The starting design is a 77-residue helical minibinder that lays its first two helices against a type II toxin-antitoxin system PemK/MazF family toxin from the Terrabacteria group. Every structure and binding effect described here is computed, and none has been measured.

Target sequence: MTTYNRGDVVLVPFPFTSQGQTKQRPALVVSVFAYNDSCPDVILASITSNPNPLTHVGDHRIVAWQAAGLDDPSIVQAKLVTVENGIIQQKIGELQPQDLSQYEQGLRTALGL

Starting binder sequence: SEAEIRRLAIRLINRSFNSDSPEARRLAREANQARLNGASPEVLRSLVRRLVDAVRNDSDPEIVAAARRVLREIFGQ

Modelled complex:
């Protein structure tokens, strides 16, 4: 299964390359199905378990992190990267609707949209 | 607690995708897919046991540490 949906939580190598041995990190699929299905790329947002309570515009502290497939309390950030979809190792969950909606509002603010 | 047990199992599964062992990665995929599909606790426990057995001597120390936590906290070993 190689077509992802916005809201999917996935594991990707960090740095975003398949070259050499790298550690897998969680990320949020931000690009929508129409993009992901028609392009060889996806747009991802960084997810971190760093407990810093105040960070940057667009950061969202995930309320239902365990339901999303994460094993630590986590923050999804407005730090976006476009990667080839083939580097995604596995889907591990998806953001619950309230978390996704709140993240989208913050991302919209961070991007001035 | 049940939440903590689930957290440890999810951590083991997620970390095992980093294993150099094709068997460990296959077992991690199977356990992950079963979890996402809502498999029963008994089925998930069985898959997690198989995964632990496959990775307890893995070359990745983070995977071994996760496996030892699961053995201790979930399986009483």
């Amino acid at each position: 299964m190689t077509t992802y949906n916005r809201g999917d939580v996935v594991l990707v190598p960090f740095p975003f390359t398949s070259q050499g041995q790298t550690k897998q990190r969680p990320a949020l699929v931000v690009s929508v199905f129409a993009y992901n299905d028609s392009c060889p790329d996806v747009i991802l947002a960084s997810i971190t378990s760093n407990p810093n309570p105040l960070t940057h515009v667009g950061d969202h502290r995930i309320v239902a992190w365990q339901a999303a497939g994460l094993d630590d309390p986590s923050i999804v950030q407005a730090k976006l990267v476009t990667v080839e979809n083939g580097i995604i190792q596995q889907k591990i969950g998806e953001l619950q609707p309230q978390d996704l909606s709140q993240y989208e509002q913050g991302l919209r603010t961070a991007l001035g949209l | 607690s049940e939440a903590e047990i689930r957290r440890l199992a999810i951590r083991l599964i997620n970390r095992s995708f980093n294993s150099d062992s094709p068997e460990a990665r296959r077992l991690a995929r199977e356990a992950n897919q079963a979890r996402l599909n809502g498999a029963s606790p008994e089925v998930l426990r069985s898959l997690v046991r198989r995964l632990v057995d496959a990775v307890r001597n893995d070359s990745d120390p983070e995977i071994v540490a996760a496996a030892r936590r699961v053995l201790r906290e979930i399986f009483g070993q």

The binder's first helix runs along a target loop that carries the acidic pair D71 and D72. Binder R7 forms a salt bridge with D72, R15 with D71, and R11 with both. Near the start of this helix, binder A3, R6 and R7 meet the target's W65 and Q66. Further along, binder N14 and N18 hydrogen-bond to the backbone of target G69 and Q24, respectively, and binder F17 rests on target L11 and Q90. From the second helix, N32 and R35 bond to the backbone of target K91 and I92, while L36 lies against I92. In a binder loop, D60 pairs with target K23.

Each step edits the running best, which at first is this starting design, and is compared with it.

The first step is I10W, and versus the running best this variant is predicted to be a much weaker binder. Binder I10, in the first helix, only grazes target Q66 and the stretch from G69 to D71. Tryptophan bonds to the G69 backbone and presses on G69 and I92, but binder A3 and R6 lose hold of target Q66, and R7 loses its bond to the D71 backbone. The bulky ring probably makes its own contacts at the price of levering the start of the helix away.

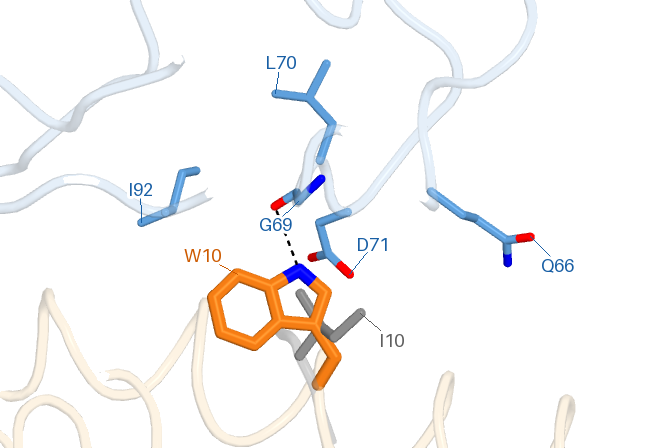
I10W beside target Q66, G69, L70, D71 and I92, with the old side chain in gray, the new one in orange and the target's residues in blue. Each close-up shows one of several predicted models, with close polar atoms joined by dashes; some don't hold up in repeat predictions, and the text doesn't count them.

With R11Y in the binder, predicted affinity for the target falls. Tyrosine still lies against target D71, as the arginine does, but a neutral ring cannot keep the salt bridges to D71 and D72. Binder R6 and L36 also lose their packing, while I10 gains some against D71. Touching this acidic loop seems a poor substitute for matching its charge.

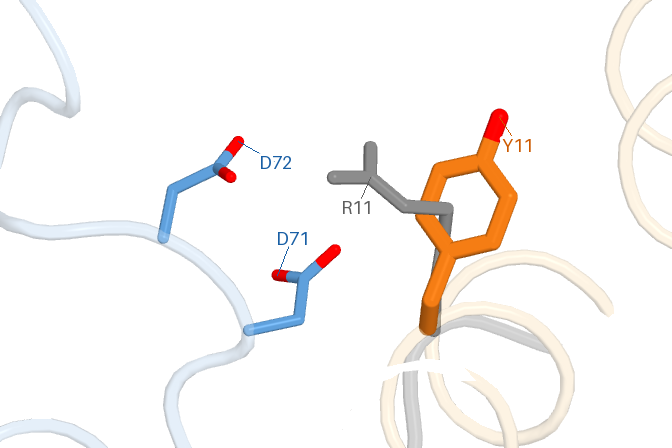
R11Y beside target D71 and D72.

The double edit N14K/R29H appears, in the model, highly detrimental to binding. Binder N14 bonds to the target's G69 backbone and sits against I92, whereas R29, in the second helix, merely brushes target Q90. The variant cannot be placed on the target with confidence. Replacing a short, well-engaged amide with a long cation is the likelier cause, although the two edits are not separated.

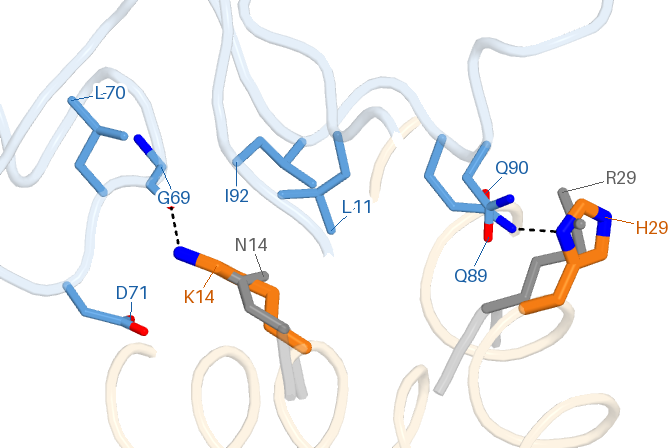
N14K/R29H with target L11, G69, L70, D71, Q89, Q90 and I92.

When N32K is introduced, the computed complex is much weaker. Binder N32 reaches from the second helix to the backbone of K91, in a target strand, and with lysine there no reliable binding arrangement emerges. An amide can both donate and accept hydrogen bonds, which suits exposed backbone. Lysine only donates, and is probably too long for the same geometry.

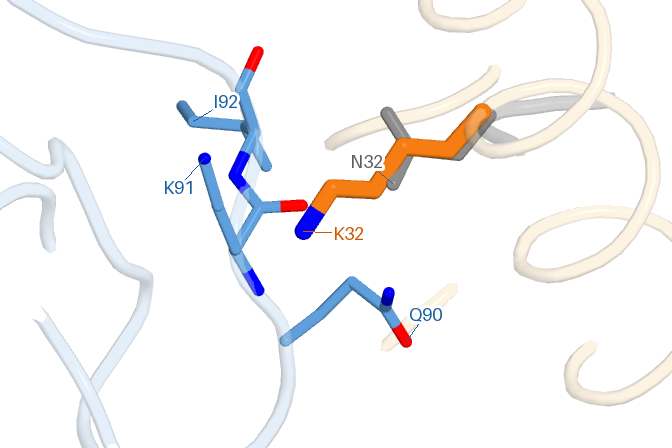
N32K, laid onto the earlier design's pose, near target Q90, K91 and I92.

Against the running best, N18Y/L36N is expected to bind far more weakly. The pair removes the amide of binder N18, which bonds to the target's Q24 backbone, and puts a polar group where binder L36 covers target I92. The variant's position on the target is uncertain, and either change could be responsible.

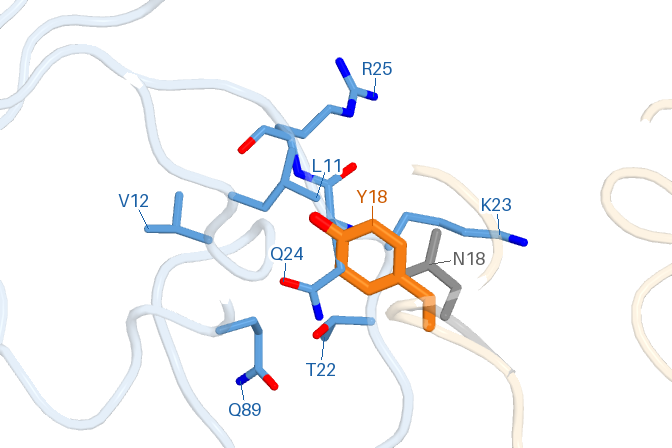
N18Y, laid onto the earlier design's pose, near target L11, K23, Q24 and Q89.

Putting R35I into the binder sharply lowers predicted affinity. The arginine extends from the second helix to bond with the backbone of target I92. Isoleucine has neither the reach nor a side-chain donor, and the model finds no dependable way to dock the variant. A hydrophobic target residue can evidently call for a polar partner when the contact is with its backbone.

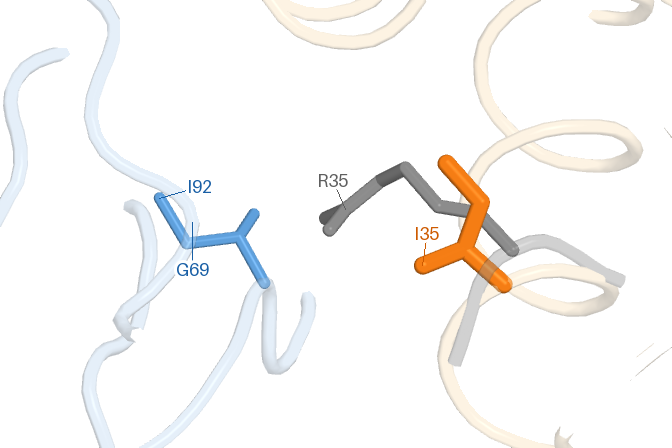
R35I beside target G69 and I92.

E62K is predicted to harm binding. Binder E62, in the fourth helix, has only marginal contact with target K23, but the edit brings a positive charge close to that lysine. Binder R15 also loses its salt bridge to target D71, and R6 its packing on Q66. Repulsion is the likely explanation, suggesting that charge matters even at the rim of the interface.

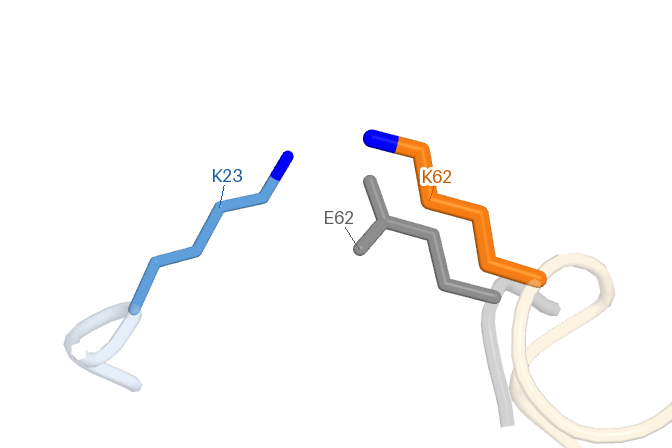
E62K beside target K23.

Once F17L is introduced, the modelled complex is far weaker. Binder F17 spreads its ring over target L11 and Q90, and the leucine variant has no well-defined bound position. Leucine is hydrophobic too, but it is smaller and lacks a flat face, so it probably covers this strand surface poorly.

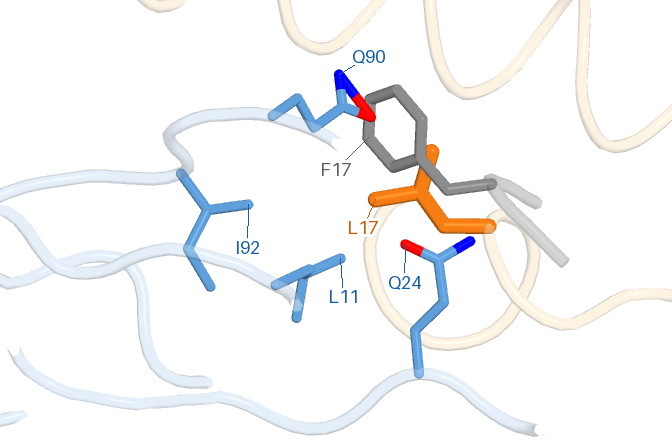
F17L among target L11, Q24, Q90 and I92.

Versus the running best, the I10T/Q33E variant is predicted to be the stronger binder. Like the isoleucine before it, binder T10 only skims target G69, L70 and D71. In the second helix, E33 gives up the glutamine's faint contact with target Q90, and binder R6 no longer packs against target Q66. These contacts do not explain the gain, and neither edit can be credited alone. Both are carried forward in the new running best.

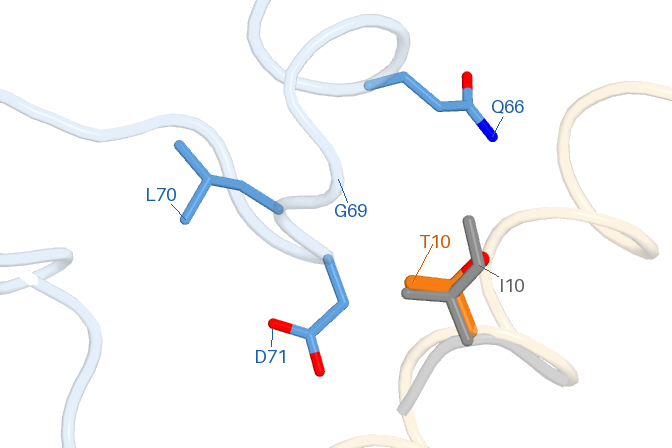
I10T beside target Q66, G69, L70 and D71.

When R25L goes into the binder, computed affinity rises. Binder R25, in the second helix, has no lasting contact with the target. Leucine comes just within reach of target Q89, and binder F17 now packs against Q89 as well. A nonpolar neighbour may help the ring settle on the strand, making the benefit largely indirect. R25L joins I10T/Q33E in the running best.

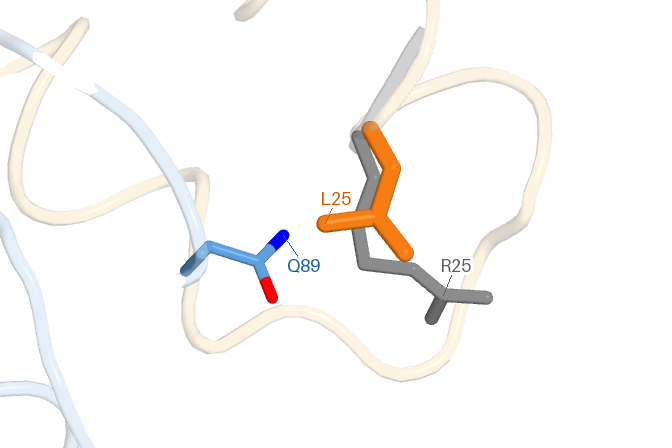
R25L beside target Q89.

R35A appears detrimental to predicted binding. Alanine cannot keep the bond from binder R35 to the target's I92 backbone, and the adjacent binder L36 comes off I92 too. Both nonpolar replacements at this position lose ground, which suggests that the arginine's hydrogen bond helps hold the second helix in place.

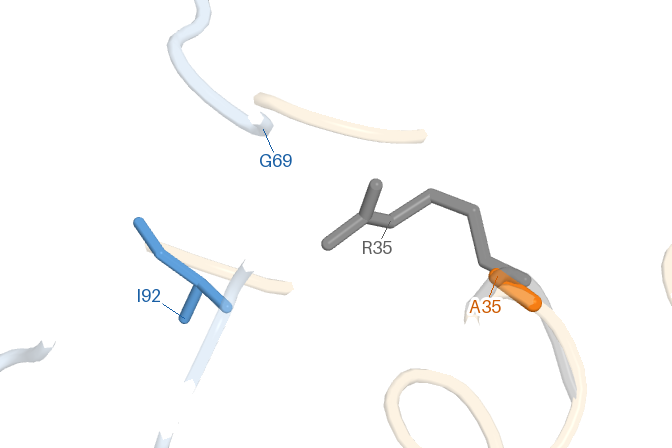
R35A beside target G69 and I92.

With R15E/N18D, the complex is predicted to be much weaker. In the running best, binder R15 pairs with target D71, and N18 lies against target K23 and Q24 while bonding to the Q24 backbone. The variant cannot be positioned reliably. Glutamate would face a like charge, and aspartate, though shaped like asparagine, has no amide to donate a hydrogen bond. Either or both may account for the loss.

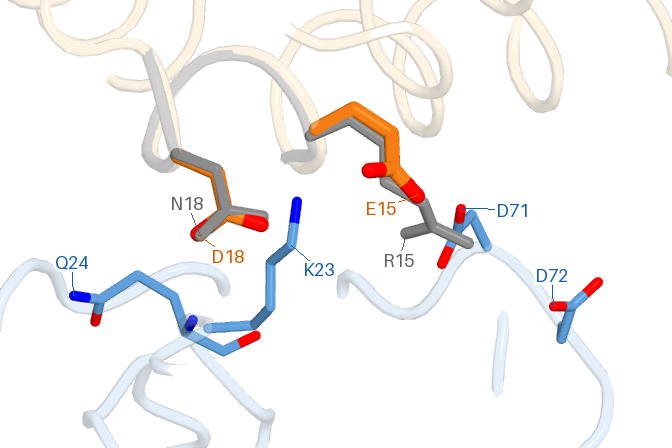
R15E/N18D, laid onto the earlier design's pose, near target K23, Q24, D71 and D72.

Compared with the running best, R11I is expected to be the weaker binder. Isoleucine keeps the packing on target D71 but forfeits the salt bridges to D71 and D72. Binder N14 gains a hydrogen bond to D71, while A3 and R7 lose their contacts with target Q66 and W65, respectively. As with tyrosine, the missing positive charge is the probable cause.

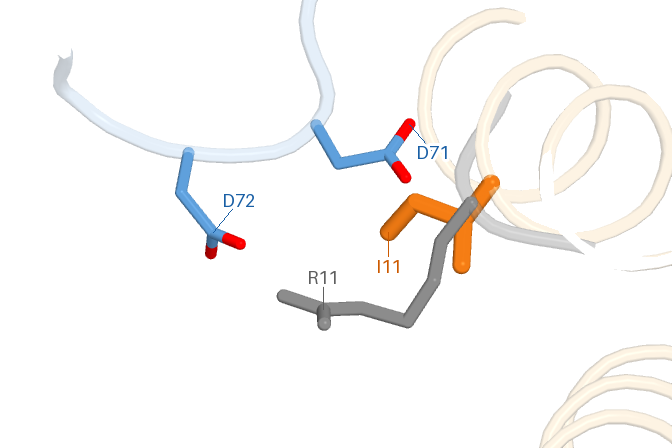
R11I beside target D71 and D72.

Placing R11G/F17Y in the binder reduces modelled affinity. Binder Y17 covers target L11, Q89 and Q90 just as phenylalanine does. G11 loses the arginine's salt bridges and hardly meets target D71, although binder R7 now packs there. Glycine also tends to destabilize helices. The earlier results at position 11 point to R11G, but the effect of F17Y alone remains unknown.

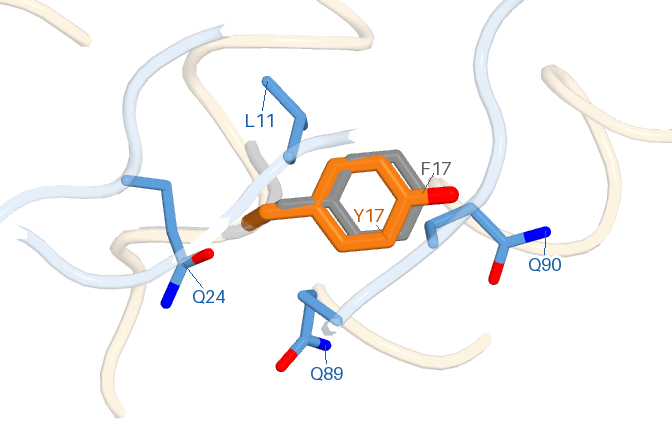
F17Y among target L11, Q24, Q89 and Q90.

In the model, R15N appears inconsequential for binding, and the running best keeps its arginine. The salt bridge from binder R15 to target D71 disappears, asparagine finds no steady partner, and binder N18 loses its packing on target K23. This bridge may be expendable because binder R11 already pairs with D71. Tolerance of a neutral residue does not, however, establish tolerance of an acidic one.

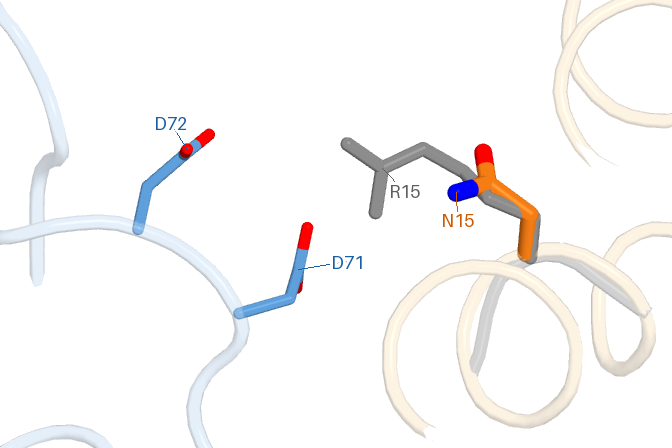
R15N beside target D71 and D72.

When R7E is introduced, the computed complex is weaker. Binder R7 lies against target W65, bonds to the D71 backbone and pairs with D72. Glutamate does none of this, and instead packs and hydrogen-bonds with target Q66. Binder A3 loses its own bond to Q66, and R11 its bridge to D71. One arginine thus seems to support the contacts of its neighbours along the helix.

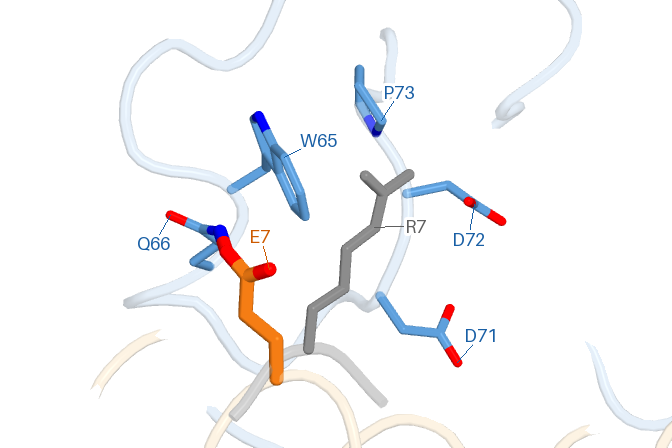
R7E among target W65, Q66, D71, D72 and P73.

Versus the running best, N18Y on its own is predicted to bind far more weakly. Tyrosine still touches target Q24, but loses the asparagine's backbone hydrogen bond and its packing on K23. Binder D60 also parts from target K23. The site probably needs a compact amide. This edit could be enough to explain the earlier N18Y/L36N result, leaving the effect of L36N unresolved.

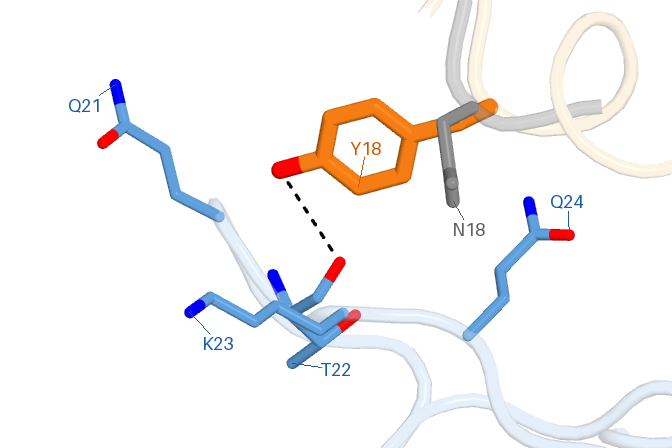
N18Y beside target Q21, T22, K23 and Q24.

With R7H/L25M in the binder, predicted affinity falls. Binder M25 grazes target Q89 much as leucine does. H7 rests on target W65 and D71, but this shorter, mostly neutral side chain loses the D71 backbone bond and the D72 salt bridge. As with R7E, the A3 bond to target Q66 and the R11 bridge to D71 also go. The resemblance implicates position 7, without ruling out a cost from L25M.

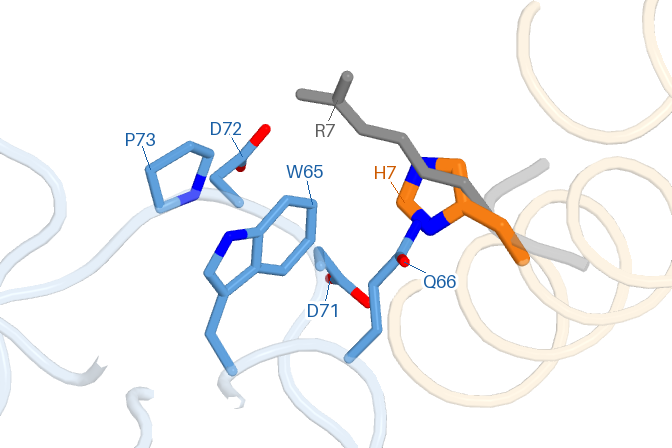
R7H among target W65, Q66, D71, D72 and P73.

The best design overall carries I10T/R25L/Q33E. It is predicted to bind far better than the starting design, and its interface is modelled with confidence.

Final binder sequence: SEAEIRRLATRLINRSFNSDSPEALRLAREANEARLNGASPEVLRSLVRRLVDAVRNDSDPEIVAAARRVLREIFGQ

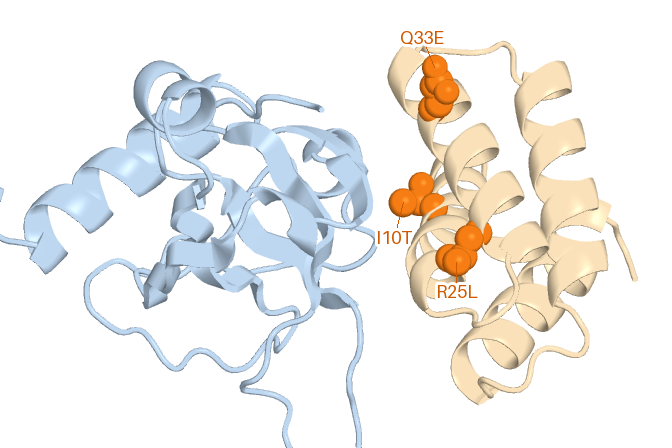
The final complex, with the target in pale blue, the binder in pale orange and the side chains that differ from the start as orange spheres.

Against this target, the predictions favor arginines at binder positions 7 and 11 to engage the acidic D71 and D72, while position 15 can be neutral. They favor side chains that hydrogen-bond to exposed target backbone: asparagine at binder positions 18 and 32, arginine at 35 and, less certainly, asparagine at 14. Binder position 17 prefers an aromatic ring over target L11, Q89 and Q90, with leucine rather than arginine at binder position 25. Binder L36 on target I92 and D60 beside target K23 are retained, though neither is tested alone, and T10 and E33 are supported only as a pair.

The predictions disfavor a bulky ring at binder position 10 or 18, a positive charge at position 62 near target K23, and trading a backbone hydrogen bond for packing alone. The computed gains come from residues at the margins of the interface, with its central contacts left in place.